# Minibinder design against a Serratia HTH lysR-type domain-containing protein

The target is the HTH lysR-type domain-containing protein from Serratia sp. Ag1.

Target sequence: MIKLQQLKIFQMVAELGSIRSASVALHLTQPALTRSLKELEAAFEVDLIIRGTSGVTLTEVGTVFNYFTECCF

Starting minibinder sequence: SVRRMRRMFRALLEGKSSEELREEYEKMLRKLRKKGLSVEEFEKALERALDAEDDEEFIIEMLKILVKYGMSFHALHKAVQKNQ

In silico complex, binder last:
């Protein structure tokens, strides 16, 4: 089951471009954030983020998710 | 906000939206038809999402629709802001 907190985690990661920065902002561990993101992606059967050496960017679907969550929050 | 978004979609489905919002919505529906997707199924899914008891359930159901139908809410988000 998807939780609203998982969407808020995704939005923070998307905004900051970094799981590390988002973990500091949300006061959660990086493994917890990674788990939350993987659970969100598994629940919708899509990839939302792309992890690279310089941080995180969004897939095409991830960009749509981010726009929608910005409208909500 | 979620409540504003729910009101917007409800107005669209009930035929009570502004002409500008209706035009943007009709553009989106034409894109669905061009992709070979069912507008009837899309609107039924939207109605079910709008029947959600709370905003969290609405958000989740809308995201399922976005994934299935590959839509961008960018144009509709802009229209919502303009009609406030």
């Amino acid at each position: 089951m998807i939780k609203l907190q998982q969407l808020k985690i995704f939005q923070m990661v998307a905004e900051l471009g970094s799981i590390r920065s988002a973990s500091v902002a949300l006061h959660l561990t990086q493994p917890a954030l990674t788990r939350s993101l993987k659970e969100l992606e598994a629940a919708f059967e899509v990839d939302l983020i792309i992890r690279g050496t310089s941080g995180v960017t969004l897939t095409e679907v991830g960009t749509v998710f981010n726009y929608f969550t910005e409208c909500c929050f | 906000s979620v409540r504003r978004m729910r009101r917007m979609f409800r107005a669209l489905l009930e035929g009570k939206s502004s002409e500008e919002l209706r035009e943007e919505y009709e553009k989106m529906l034409r894109k669905l038809r061009k992709k070979g997707l069912s507008v009837e199924e899309f609107e039924k899914a939207l109605e079910r999402a709008l029947d959600a008891e709370d905003d969290e359930e609405f958000i989740i159901e809308m995201l399922k629709i976005l994934v299935k139908y590959g839509m961008s809410f960018h144009a509709l988000h802009k229209a919502v802001q303009k009609n406030q």

All structures and binding effects described here are predicted by computation, and none has been measured.

## Binder helix 4 and target F44

The first design makes the substitution K64F in binder helix 4 and is predicted to leave binding essentially unchanged. The lysine lies against target F44, and the phenylalanine keeps that contact while also reaching target I2. More nonpolar contact here brings no evident benefit. The starting binder therefore remains the reference, the best design so far, on which each new design is built and against which it is judged.

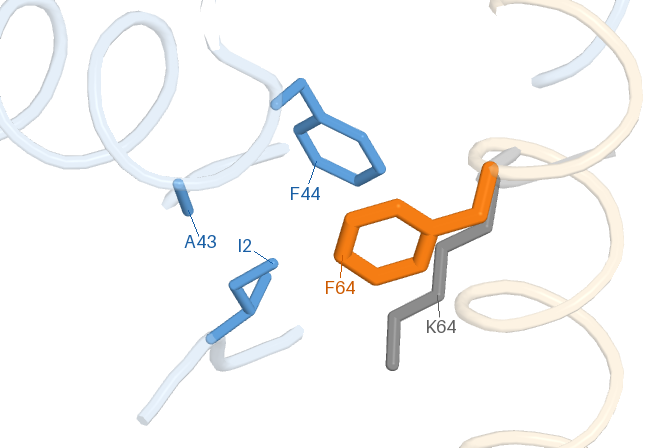
Binder K64F beside target I2, A43 and F44, with the old side chain in gray, the new one in orange and target residues in blue. In every panel, a dashed line is a polar contact in that particular model; some don't hold up in repeat predictions, and the text doesn't count them.

L63W, at the neighboring binder position, is predicted to impair binding. The leucine nestles among target L7, F44, F65 and F68, whereas the tryptophan variant cannot be placed reliably on the target. A plausible inference is that the large, rigid indole does not fit this hydrophobic site. Leucine is retained.

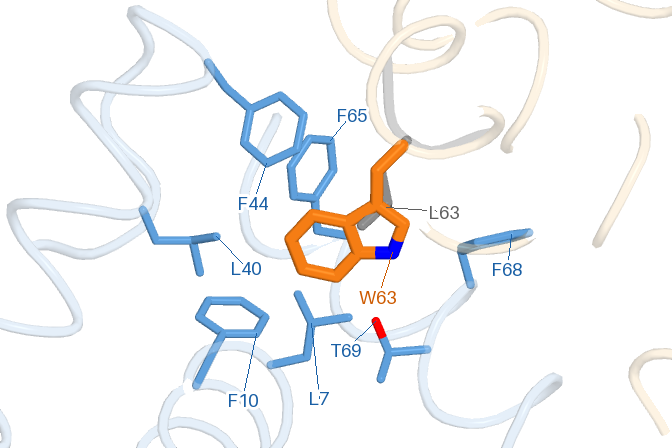
Binder L63W with surrounding target residues, including L7, F44, F65 and F68.

Combining L63F with H77M, in binder helix 5, has no appreciable effect on predicted binding. Binder F63 still meets target F44 and F65 but gives up L7 and F68. The methionine reaches target F68, where the histidine had no consistent partner. Elsewhere in helix 5, binder M71, H74 and Q81 pick up target E60, V64 and C71, respectively, while binder F73 leaves target F68. Gains and losses may cancel, but the two substitutions cannot be assessed separately, and neither is kept.

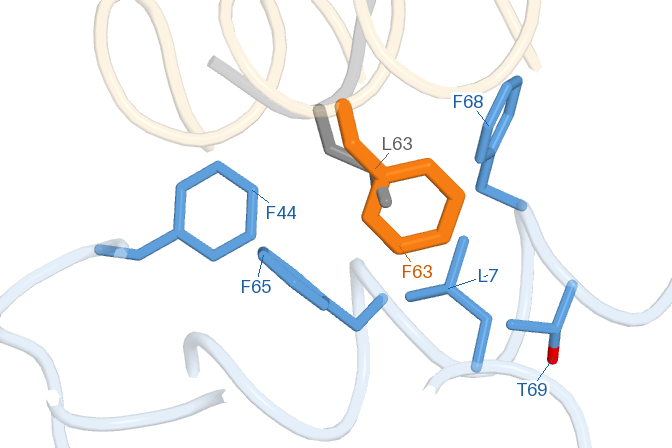
Binder L63F with target L7, F44, F65, F68 and T69.

With V67I in binder helix 4, predicted binding stays about the same. The valine touches target F44 and F65, and the extra carbon of isoleucine extends the contact to target V46. The site appears to accept either β-branched side chain, and the reference keeps valine.

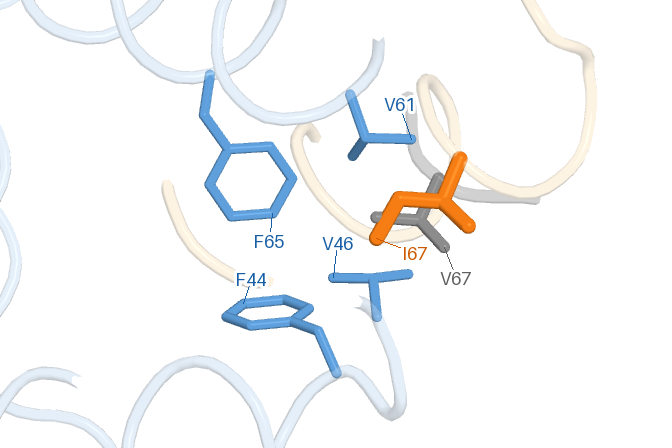
Binder V67I near target F44, V46, V61 and F65.

## The binder's N-terminus and residues 59 and 60

V2A shortens a side chain in binder helix 1 and is predicted to be neutral for binding. Valine rests against target C72, which alanine only grazes. That side-chain contact seems to contribute little, and the reference is unchanged.

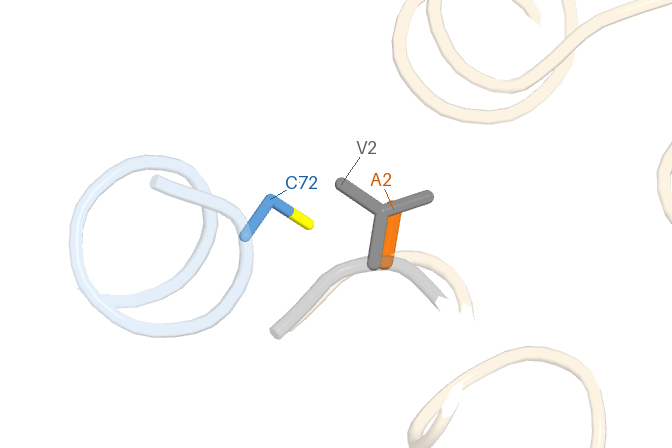
Binder V2A next to target C72.

The pair V2W and K64I is predicted to impair binding severely. In the reference, binder V2 contacts target C72 and binder K64 contacts target F44, but the variant has no dependable modelled arrangement. Tryptophan may crowd the end of the target helix, or isoleucine may sit poorly at binder position 64. The design does not distinguish these possibilities, and both substitutions are dropped.

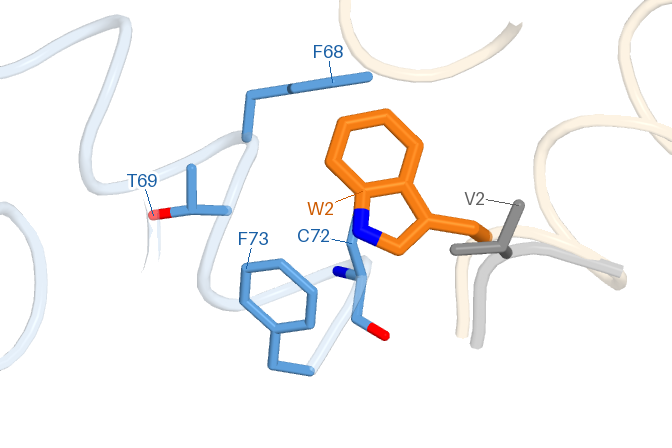
Binder V2W, laid onto the earlier design's pose, with target F68, T69, C72 and F73.

Together, I59V in binder helix 4 and F73Y in binder helix 5 are predicted to impair binding. Binder I59 spans target F68, C72 and F73, and binder F73 also leans on target F68. One substitution removes a carbon from this nonpolar cluster and the other adds a polar hydroxyl. Either might disturb it, but the variant's position on the target is too uncertain to tell. Neither is adopted.

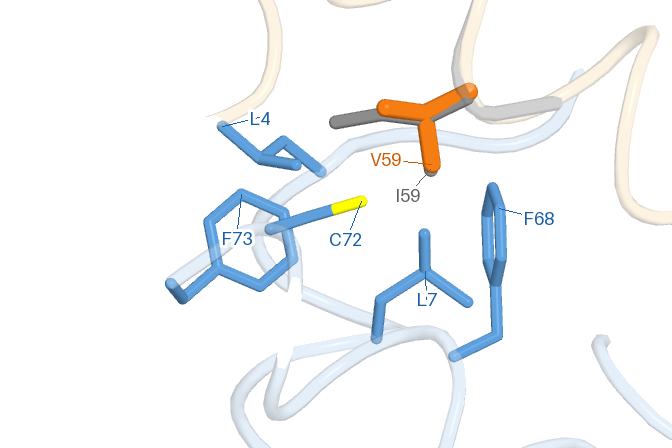
Binder I59V among target L4, L7, F68, C72 and F73.

Trimming the next binder residue with I60V makes little difference to predicted binding. Valine preserves the isoleucine's contact with target I2, and binder V67 gains a contact with target V46. The shorter side chain is apparently sufficient but offers no advantage, so isoleucine stays.

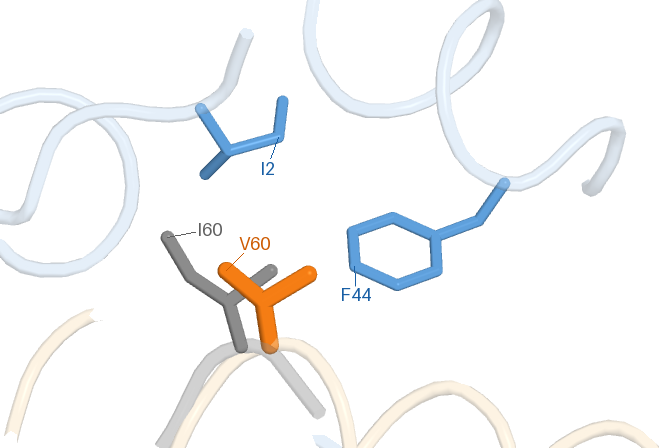
Binder I60V beside target I2 and F44.

## The hydrophobic surface around target F68

H77I in binder helix 5 is predicted to improve binding. Where the histidine makes no lasting contact, isoleucine settles against target Y67 and F68. Binder H74 now meets target V64, binder K78 meets target Y67 and binder V67 meets target V46, although binder F73 loses target F68. A compact hydrocarbon side chain probably suits the two aromatic rings better than a polar imidazole does, helping helix 5 to lie along the target. This design becomes the reference.

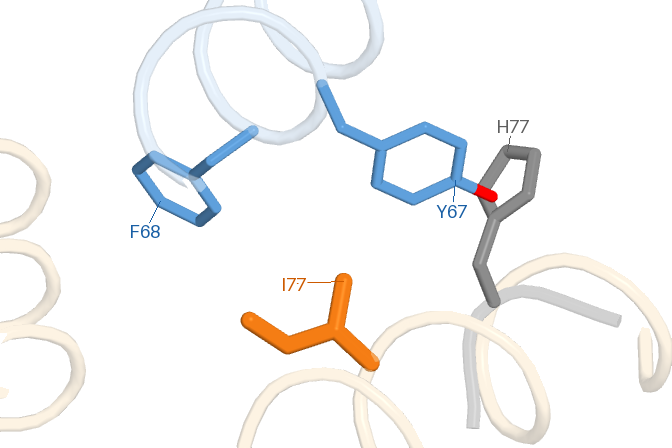
Binder H77I with target Y67 and F68, with the old binder laid onto the new pose.

L66V, in binder helix 4, is predicted to improve binding greatly. Leucine contacts target V64 and F68, and valine holds both while adding F65. Binder L63 also extends its reach to target T69. Because a smaller residue touches more of the target, the likely explanation is shape: valine may let the helices sit closer together while keeping the interface nonpolar. The new reference carries H77I and L66V.

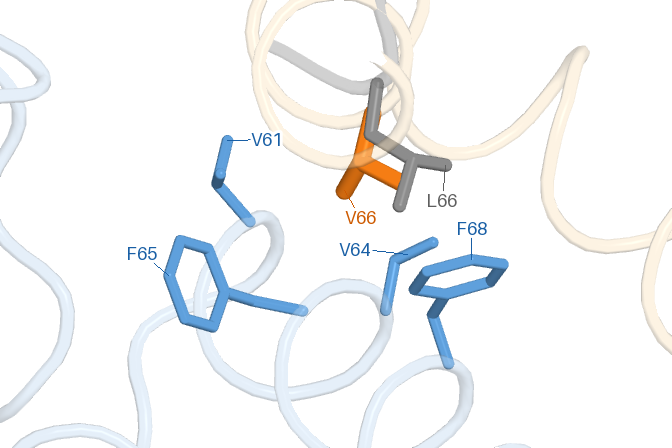
Binder L66V facing target V61, V64, F65 and F68.

At the same binder position, V66E is predicted to impair binding. Glutamate still touches target V64 and F68 but loses F65. Binder S1 loses its backbone hydrogen bond to target C71, binder I59 trades target F73 for F68, and binder L63 leaves target T69. A new hydrogen bond from binder E56 to the backbone of target L4, and a contact between binder S72 and target V64, do not make up the difference. Placing a carboxylate among nonpolar side chains probably costs it water without supplying a charged partner. Valine is retained.

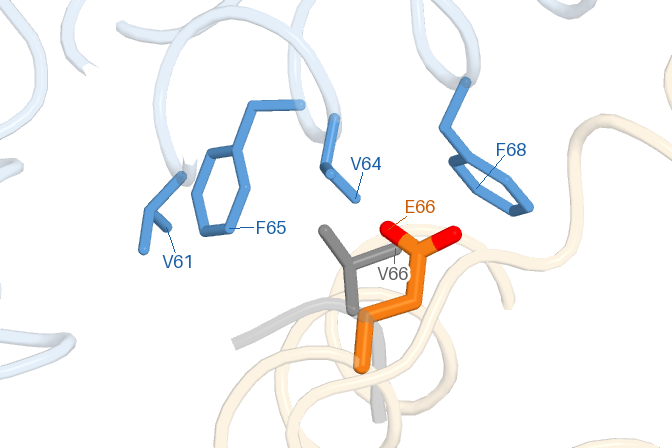
Binder V66E facing target V61, V64, F65 and F68.

Removing a side chain from binder helix 4 with L63G is predicted to impair binding severely. The leucine engages target L7, F44, F65, F68 and T69, while glycine merely brushes F44, F65 and F68. Binder I77 loses target Y67 and binder I59 loses target F73, although I59 finds target L4 and F68 and binder M71 finds target V64. Glycine probably leaves a cavity and may also destabilize the helix. Taken with the tryptophan and phenylalanine designs, this suggests that the site needs filling but has limited room. The reference keeps L63.

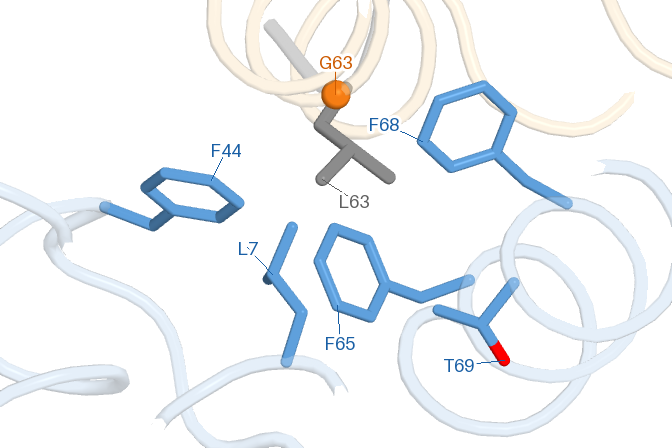
Binder L63G with target L7, F44, F65, F68 and T69.

## Contacts along target Y67 and C71

K78Y in binder helix 5 leaves predicted binding much as it was. Lysine and tyrosine both lie against target Y67, and the aromatic ring finds no additional partner. It is not carried forward.

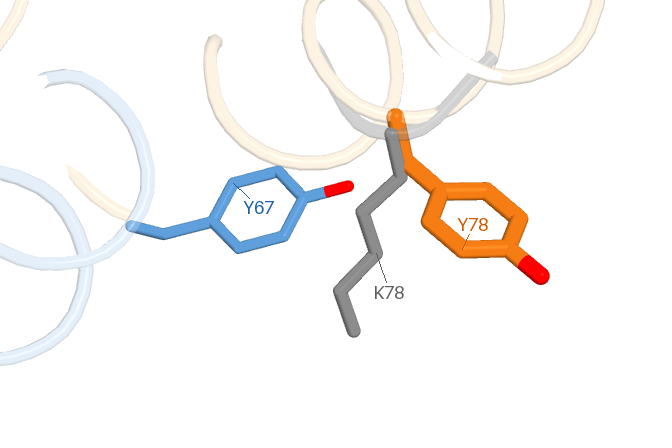
Binder K78Y beside target Y67.

Nor is K78R predicted to alter binding appreciably. Arginine preserves the positive charge and the contact with target Y67. Since lysine, tyrosine and arginine behave alike, this binder position appears tolerant among long or bulky side chains. Lysine stays.

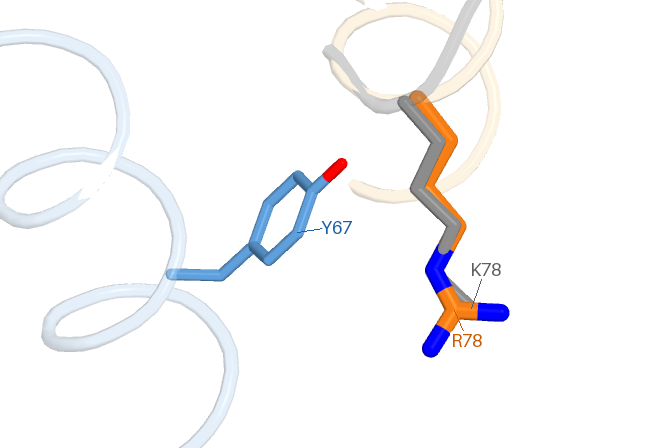
Binder K78R beside target Y67.

V2A in binder helix 1 and Q81Y in binder helix 5 are jointly predicted to improve binding. The alanine keeps the valine's contact with target C72 and adds a backbone-to-backbone hydrogen bond with it. The tyrosine, like the glutamine, rests on target C71. Binder F58 gains target F68, while binder I59 loses target F73. A small residue may let the binder's backbone approach the target, and a ring may cover the cysteine more fully. V2A alone was neutral in the starting binder, however, and neither substitution is tested alone in this background, so the gain belongs to the pair. Both join H77I and L66V in the reference.

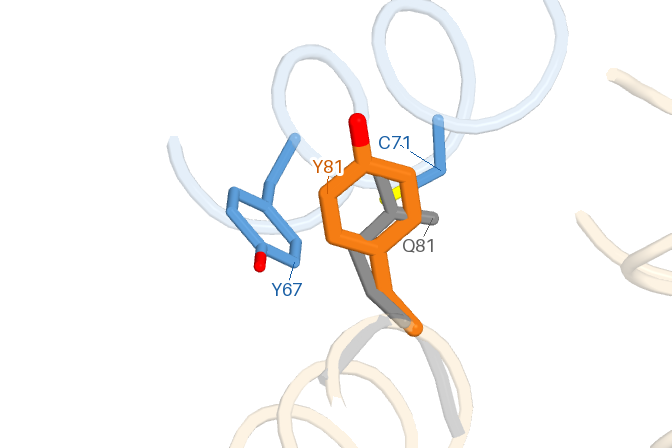
Binder Q81Y with target Y67 and C71.

A design with H74L and the reversion Y81Q, both in binder helix 5, is predicted to bind about as well as the reference. Leucine touches target V64 and Y67 just as histidine does, and glutamine maintains the contact with target C71. The tyrosine may therefore be dispensable, unless the leucine compensates for its loss. The reference retains H74 and Y81.

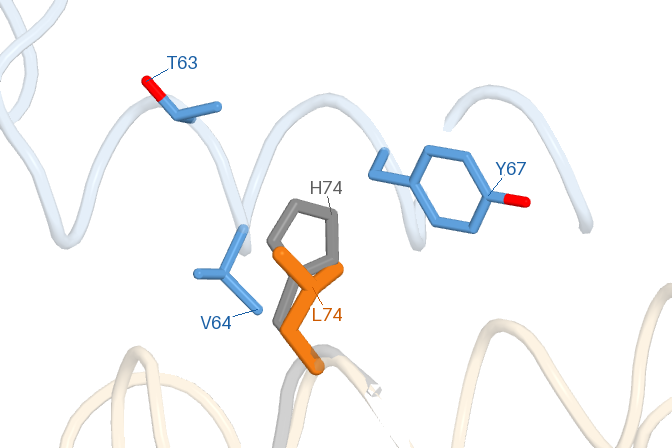
Binder H74L near target T63, V64 and Y67.

Introducing V67M in binder helix 4 along with H74F in binder helix 5 is predicted to impair binding severely. In the reference, binder V67 fits against target F44, V46 and F65, and binder H74 against target V64 and Y67. The variant yields no trustworthy model of the complex. Both replacements are larger, so crowding is possible, but neither can be singled out. Both are discarded.

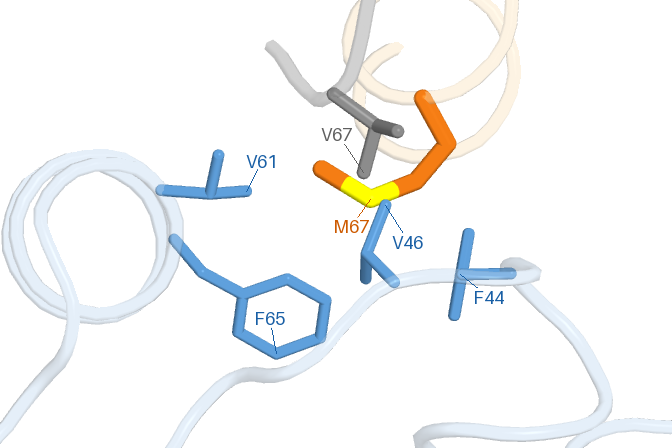
Binder V67M near target F44, V46, V61 and F65.

For I77F in binder helix 5, the prediction is that binding is greatly impaired. Phenylalanine keeps the isoleucine's contacts with target Y67 and F68 and adds C71. Meanwhile, binder A2 loses both its hydrogen bond and its packing with target C72, and binder M5 loses target F68. The ring seems to displace helix 1, so that a local gain costs contacts elsewhere. Isoleucine is retained.

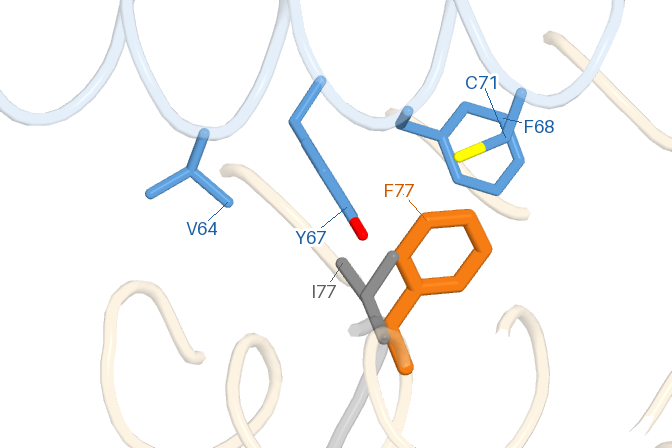
Binder I77F with target V64, Y67, F68 and C71.

## What the target asks of a binder

The best design carries V2A, L66V, H77I and Q81Y. It is predicted to bind far better than the starting binder, and its interface is modelled with confidence.

Final sequence: SARRMRRMFRALLEGKSSEELREEYEKMLRKLRKKGLSVEEFEKALERALDAEDDEEFIIEMLKIVVKYGMSFHALIKAVYKNQ

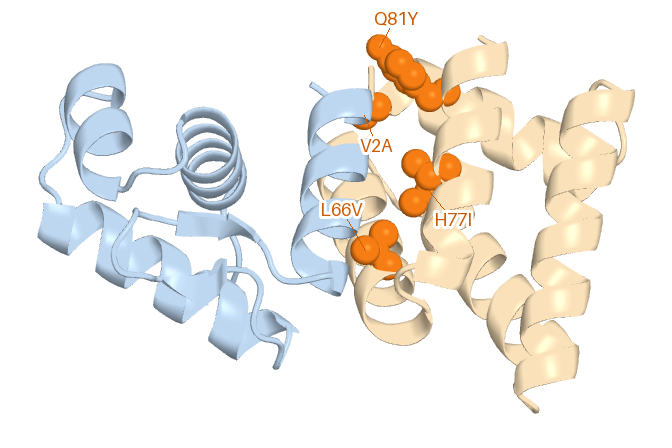
The final complex, with the target in pale blue, the binder in pale orange and side chains that differ from the start as orange spheres.

The predictions favor closely fitted aliphatic side chains on the hydrophobic surface formed by target F44, V64, F65, Y67 and F68. In binder helix 4, leucine at 63 fills the site between target L7 and the phenylalanines, valine at 66 gives the largest predicted gain from a single substitution, and valine or isoleucine suits 67. In binder helix 5, isoleucine at 77 is favored against target Y67 and F68. Alanine at binder position 2, paired with tyrosine at 81, suits target C71 and C72, where the binder's N-terminus forms backbone hydrogen bonds. Binder positions 60 and 78 accept the alternatives tried, and 64 accepts phenylalanine, all without predicted gain.

The predictions argue against glycine or tryptophan at binder position 63, glutamate at 66 and phenylalanine at 77. They also disfavor the pairs V2W with K64I, I59V with F73Y, and V67M with H74F, although the responsible member of each is unknown. Overall, they favor nonpolar side chains just large enough to fill their sites while letting the neighboring binder helices stay against the target.